Q: The target is ribosomal processing cysteine protease Prp from Pectinatus: MIKITVIRNSAEKVMGLLIKGHSGTGAYGSDIVCAAVSALAQSVILSLTEHVKSKTDFDIRPGYLYLTLQDQPTEITEAVFSVALLGFREIKRNNPKNVTISNSRG

The starting nanobody, numbered sequentially, is: QVQLVESGGGLVQAGDSLRLSCAASGLTSDDPRMGWFRQAPGREREFVASIIWSGGSTYGTDSVKGRFAISRDNAKNTMYLQMNSLKPEDTAVYYCAAGGLIPDLDSFKYWGQGTQVTVSS

Co-folded model of the target and the binder:
């Protein structure tokens, strides 16, 4: 089970992600669902840090990914997150027993 | 059950240093952020600094940047606030907080009882 939590502020703008767990789909090294979620989440981190140059906190460990903006969200950071959020939605649609997506007011 | 215990407060003179400690128990990976807040008499509680497991840290105001340093020892589940070049305006009750997802007061779920820091001129 992969648990994706979208962290939002009081204005419902995305502040970050908390992603935990392993997919229940298969043997180690063949877990395509976990790889797809990780690729989208890490692409957000790279886009924010390398391209947008937003101040972010992040912590990536096996089965654990956490990131937040240090400053207020912008139209640009919202667009970066939207790519990943739409991707997570499609992964969940195709893998409903292995992925949950929820929102948390940070 | 989450418990937070602050220590290290006291009375010091302007220009002195203090190190605050917050011993934590019961936190999980759902609780990625710890932080320090302070409240001076007659004032609202204000954000001082926060830190995540990997050491990424955020500071509240320019007045604390460069003077205060937040850190954590993950093996001991303990967070620290090193306060240097203390000024009388730093006088406040300092609170340890945990369970936050973002560096904002309303995000923190767990609070210690506070430790008094008094800076005399």
């Amino acid at each position: 089970m992969i648990k994706i939590t979208v962290i939002r502020n009081s204005a419902e703008k995305v502040m970050g992600l908390l992603i935990k767990g392993h997919s229940g789909t298969g043997a180690y090294g063949s877990d395509i669902v976990c790889a797809a979620v990780s690729a989208l989440a890490q692409s957000v981190i790279l886009s924010l840090t390398e391209h947008v140059k937003s101040k972010t906190d992040f912590d990536i460990r096996p089965g654990y990914l956490y990131l937040t903006l240090q400053d207020q969200p912008t139209e640009i950071t919202e667009a970066v997150f939207s790519v990943a959020l739409l991707g997570f939605r499609e992964i969940k649609r195709n893998n409903p027993k292995n992925v949950t997506i929820s929102n948390s007011r940070g | 059950q989450v418990q937070l215990v602050e220590s290290g407060g006291g009375l010091v003179q302007a220009g002195d240093s203090l190190r605050l400690s917050c011993a934590a128990s019961g936190l999980t990976s759902d609780d990625p952020r710890m932080g320090w807040f302070r409240q001076a008499p007659g004032r609202e509680r204000e954000f001082v600094a926060s830190i995540i497991w990997s050491g990424g840290s955020t500071y509240g105001t320019d007045s604390v940047k460069g003077r205060f340093a937040i850190s954590r020892d993950n093996a001991k589940n303990t967070m620290y606030l090193q306060m240097n070049s203390l000024k009388p305006e730093d006088t406040a009750v300092y609170y340890c907080a945990a369970g936050g997802l973002i560096p904002d007061l309303d995000s923190f779920k767990y609070w210690g009882q506070g430790t008094q820091v008094t800076v005399s001129s």

All structures and binding outcomes here are computed rather than measured. Does P32L/D106G favour or disfavour binding?

A: It is predicted to disfavour binding strongly. Binder Pro32 in CDR1 rests against target Tyr66, while Asp106 in CDR3 only grazes target Gly106. The candidate has no reliable pose, so contacts cannot explain the loss. The starting design remains the current lead.

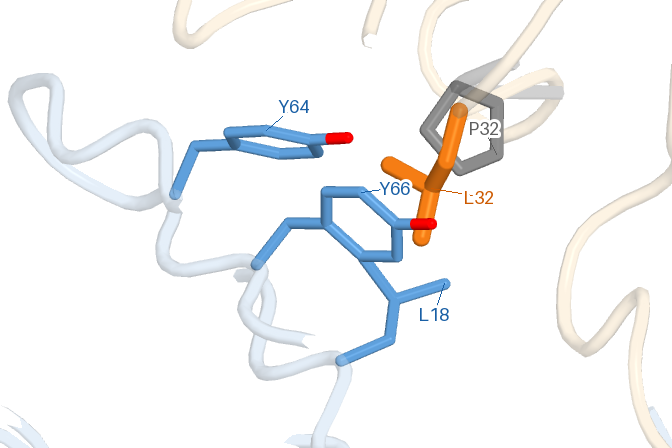
P32L is overlaid on the earlier pose near target Leu18, Tyr64 and Tyr66, with the old side chain gray, the new orange and target residues blue. These views use one predicted model apiece and draw its polar contacts as dashes; the text follows the consensus of the predictions, so the two can differ.

Q: Is binding enhanced by D30S/G56N?

A: No, predicted binding is diminished. Binder Ser30 touches target Lys20 and Tyr64 but lacks aspartate's salt bridge to the lysine, a plausible cost. Its neighbour Ser29 leaves both residues for target Arg61. In CDR2, Asn56 makes little more contact than glycine.

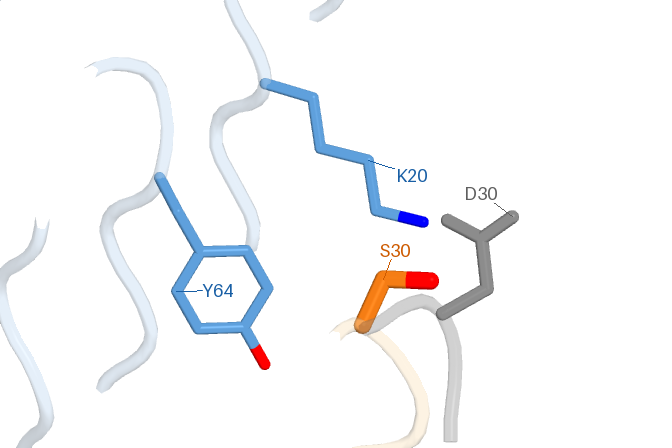
D30S is shown in the new pose beside target Lys20 and Tyr64.

Q: Which binds more strongly, D106E/S107V or the current lead?

A: The current lead, by a wide predicted margin. Its Ser107 in CDR3 lies against target Gly106, which binder Asp106 merely brushes. Both swaps add bulk, but without a dependable pose the cause is unclear.

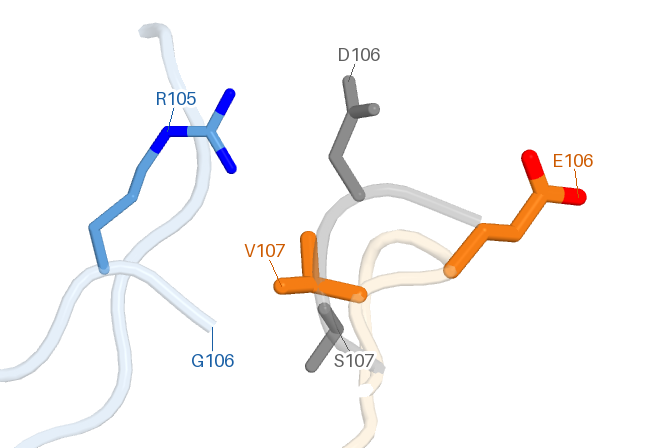
D106E/S107V is overlaid on the earlier pose near target Arg105 and Gly106.

Q: Does binding survive I52V/I102L intact?

A: No, it is predicted to weaken. In CDR2, the shorter Val52 keeps target Asp57 and Tyr66 but loses Phe58. In CDR3, Leu102 adds target Ile7 and Thr68 to Met15 and Gly106. The lost packing may outweigh that gain, though neither swap is tested alone.

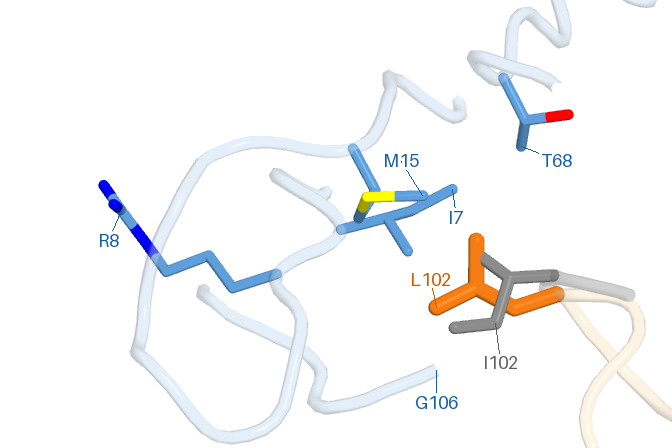
I102L is shown with target Ile7, Met15, Thr68 and Gly106.

Q: Does G56Q/I102Y favour or disfavour binding?

A: It favours predicted binding and becomes the current lead. Where glycine hardly reaches, binder Gln56 lies against target Asp57 and hydrogen-bonds to the backbone of target Phe58. Binder Tyr102 keeps target Met15 and Gly106 and adds Ile7 and Asn9, a mixed surface that plausibly suits a ring with a polar tip. Binder Pro103 also meets target Gln70, although binder Ile52 and Ser54 lose their contacts with target Phe58. Either swap could drive the gain.

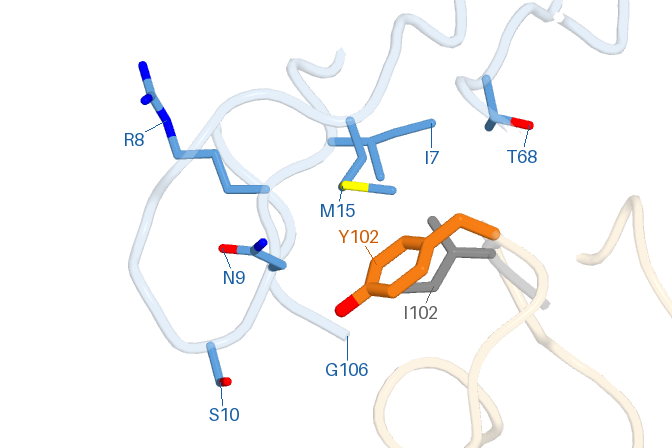
I102Y is shown with target Ile7, Asn9, Met15 and Gly106.

Q: Does P103V/D106G enhance binding?

A: No, modelled binding is diminished. In CDR3, Val103 finds no stable partner to replace proline's contact with target Gln70, and binder position 106 stays marginal. Removing proline and adding glycine may also loosen the loop.

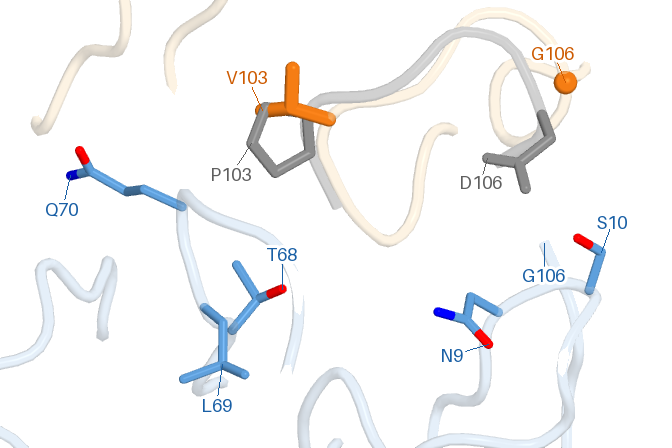
P103V/D106G is shown with target Asn9, Ser10, Gln70 and Gly106.

Q: How does L101F/P103D rank against the current lead?

A: The lead is predicted to bind far more strongly. Its Leu101 in CDR3 touches target Ile7 and uses its backbone to hydrogen-bond to target Tyr66, while its Pro103 meets target Gln70. The candidate cannot be placed with confidence, leaving the roles of the new ring and charge unresolved.

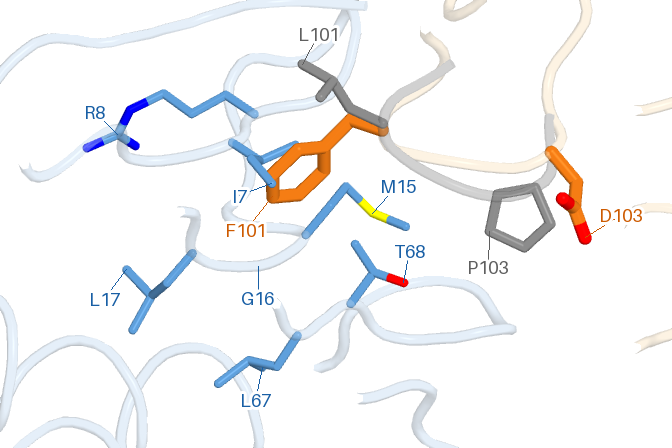
L101F/P103D is overlaid on the earlier pose near target Ile7, Met15 and Thr68.

Q: Does binding hold up under Q56N/Y102F?

A: No, it weakens sharply in the prediction. Binder Asn56, one carbon shorter than glutamine, loses the bond to target Phe58 and scarcely reaches target Asp57. Binder Phe102 keeps tyrosine's partners and adds target Thr68. Lost reach seems the likelier cause, though the missing hydroxyl may matter.

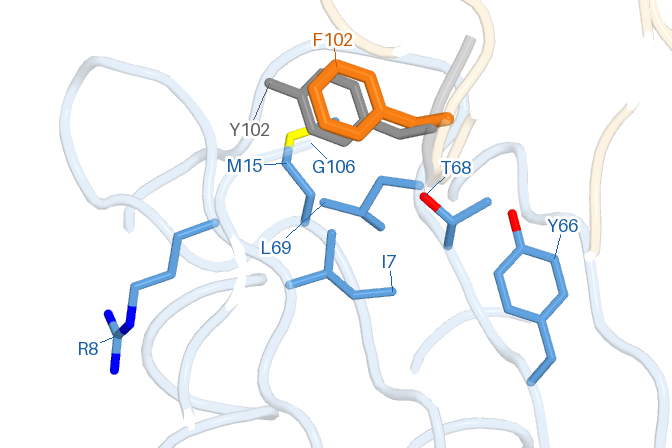
Y102F is shown with target Ile7, Met15, Thr68 and Gly106.

Q: Is Q56N/P103L favourable or unfavourable for binding?

A: Strongly unfavourable, as modelled. Binder Leu103 preserves the contact with target Gln70, but binder Asn56 has no lasting contact. Binder Ser57 gains a hydrogen bond to target Asp57, while binder Ser54 leaves target Asp59. This again suggests that asparagine is too short.

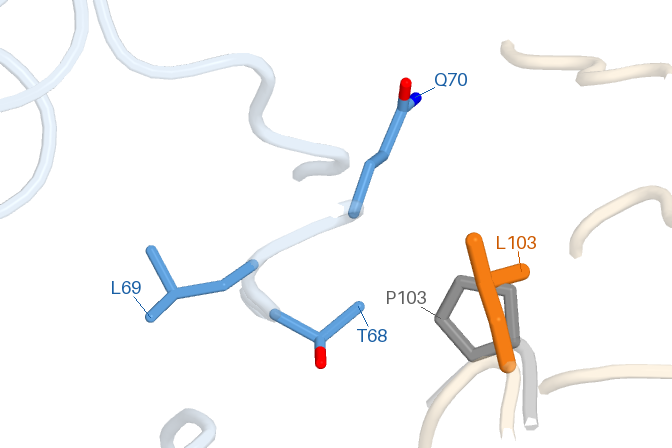
P103L is shown with target Thr68, Leu69 and Gln70.

Q: Is binding enhanced by L101H/D106Y?

A: Yes, predicted binding is enhanced, making this the current lead. Binder His101 keeps leucine's contact with target Ile7 and also nestles against target Tyr66, Thr68 and Gly106. Its polar ring hydrogen-bonds to that tyrosine, and its backbone to target Thr68 and Gln70. Binder Arg33 trades a hydrogen bond with target Tyr66 for one with Gln70. Binder Tyr106 has no settled contact, so histidine looks the likelier contributor, but no candidate separates them.

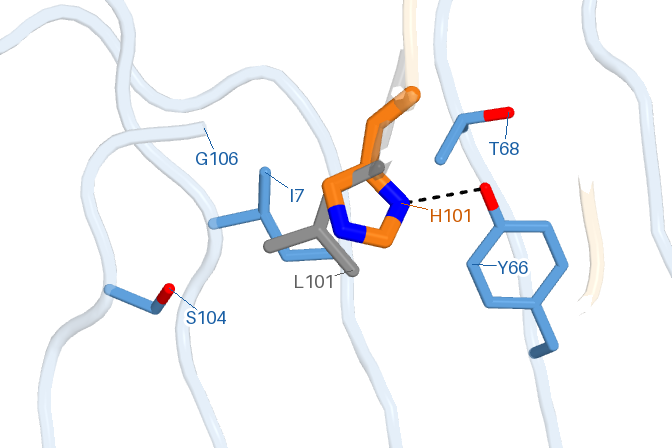
L101H is shown with target Ile7, Tyr66, Thr68 and Gly106.

Q: Which is stronger, S54Y/Y102G or the current lead?

A: The lead is expected to be much stronger. In CDR2, Tyr54 touches target Asp59 and Arg61 but forfeits the hydrogen bond that serine makes to the target's Phe58 backbone in this lead. Binder Gly102, lacking a side chain, gives up target Asn9, Met15 and Gly106. Both losses could contribute.

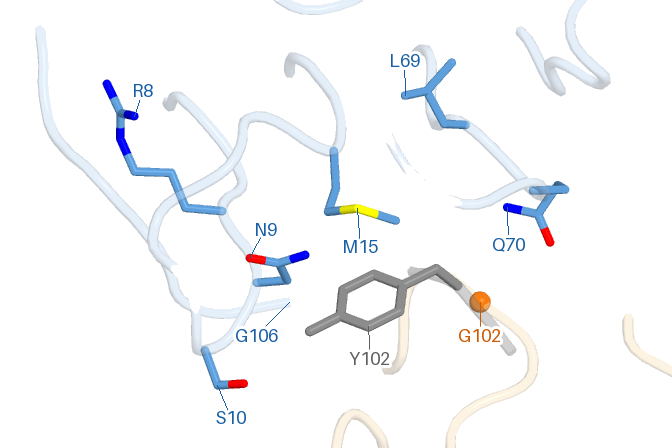
Y102G is shown with target Asn9, Met15, Gln70 and Gly106.

Q: Does binding survive R33F/S107R intact?

A: No, predicted binding falls steeply. Arg33 in CDR1 forms a salt bridge with target Asp57 and hydrogen bonds to target Thr68 and Gln70, which a phenylalanine ring cannot reproduce. Binder Ser107 bonds to the target's Gly106 backbone. No trustworthy pose shows what either replacement does.

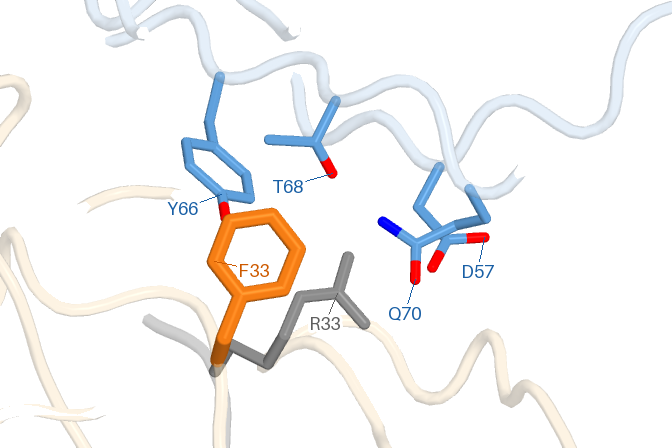
R33F is overlaid on the earlier pose near target Asp57, Tyr66, Thr68 and Gln70.

Q: Does S54I/Y102R favour or disfavour binding?

A: It is computed to disfavour binding heavily. Binder Ile54 still touches target Asp59 but has no hydroxyl for the target's Phe58 backbone. Binder Arg102 keeps target Met15 and bonds to the backbone of target Gly106, yet loses Asn9. Binder Ile52 also loses target Asp57 and Phe58, suggesting a poorer CDR2 fit.

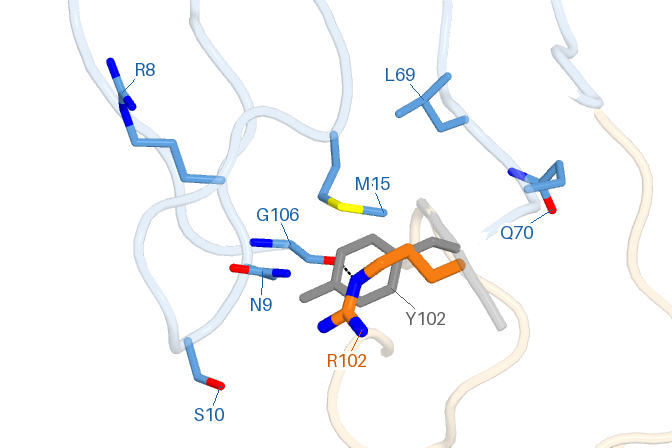
Y102R is shown with target Asn9, Met15 and Gly106.

Q: Does S57Y/T58L enhance binding?

A: No, it is predicted to diminish it. In CDR2, Tyr57 loses serine's backbone hydrogen bond to target Lys55. Binder Leu58 still touches target Gln70 but cannot make threonine's hydrogen bonds to it and to target Asp57. This polar patch seems to prefer small polar partners.

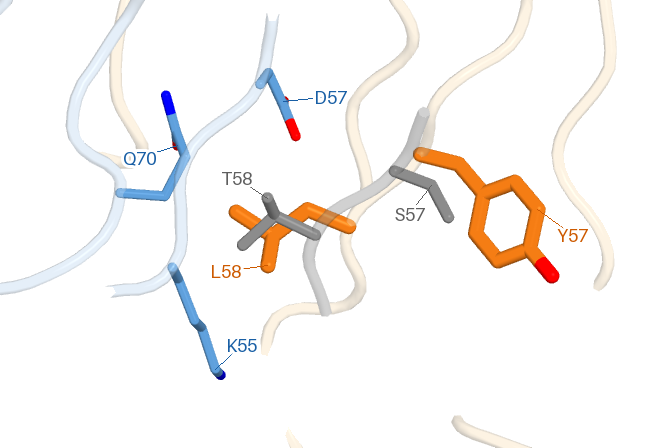
S57Y/T58L is shown with target Lys55, Asp57 and Gln70.

Q: How does S54Y/S107M compare with the current lead?

A: The lead is far stronger in the prediction. Its Ser54 and Ser107 hydrogen-bond to the target backbone at Phe58 and Gly106, respectively. Larger side chains may not fit there, but the candidate's pose is too uncertain to tell.

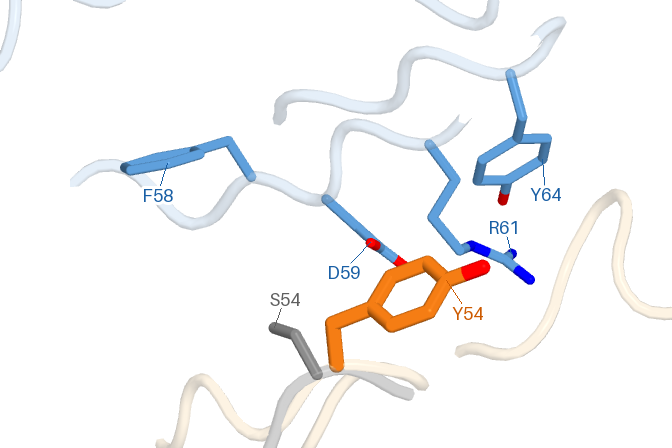
S54Y is overlaid on the earlier pose near target Phe58, Asp59 and Arg61.

Q: Does binding stay intact with Y102R/S107H?

A: No, modelled binding weakens greatly. Of tyrosine's partners, binder Arg102 retains only target Met15, and binder His107 loses serine's bond to target Gly106. Binder Arg33, Ser57 and Thr58 each lose a hydrogen bond too, suggesting a disturbance beyond CDR3.

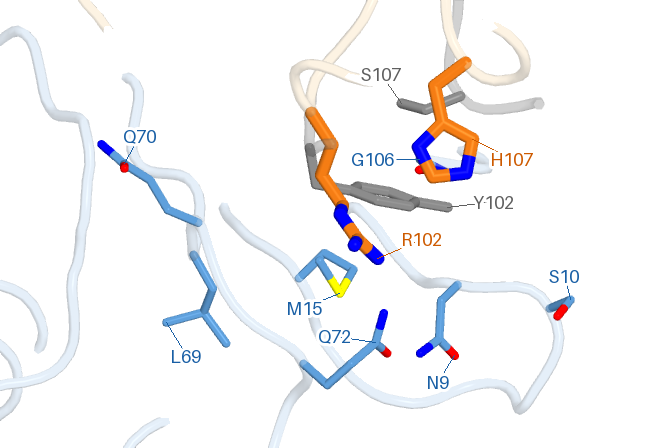
Y102R/S107H is shown with target Asn9, Met15, Gln70 and Gly106.

Q: Which design is best overall?

A: G56Q/L101H/I102Y/D106Y, which has a confidently modelled interface and is predicted to bind better than the start: QVQLVESGGGLVQAGDSLRLSCAASGLTSDDPRMGWFRQAPGREREFVASIIWSGQSTYGTDSVKGRFAISRDNAKNTMYLQMNSLKPEDTAVYYCAAGGHYPDLYSFKYWGQGTQVTVSS

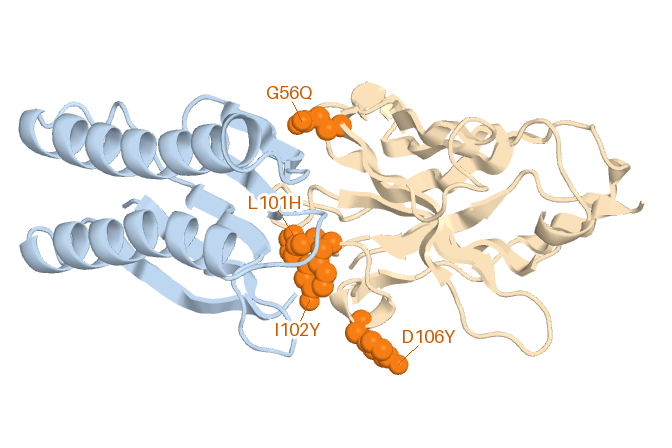
The final complex shows the target in pale blue and the binder in pale orange, with G56Q/L101H/I102Y/D106Y as orange spheres.

Q: What does this target want from a binder?

A: The predictions favour polar partners along its exposed strands. In CDR1, that means Asp30 opposite target Lys20 and Arg33 opposite target Asp57. In CDR2, it means Ile52 for packing, small Ser54 and long Gln56 to reach the target's Phe58 backbone, and Ser57 and Thr58 beside target Lys55, Asp57 and Gln70. In CDR3, they favour polar rings, His101 by target Tyr66 and Tyr102 over target Met15, together with the binder's Pro103 and small Ser107.

They disfavour candidates that remove those charges, put asparagine at binder position 56, replace its Pro103 or enlarge its serines at 54, 57 or 107. Because the swaps all come in pairs, each single-position preference remains an inference.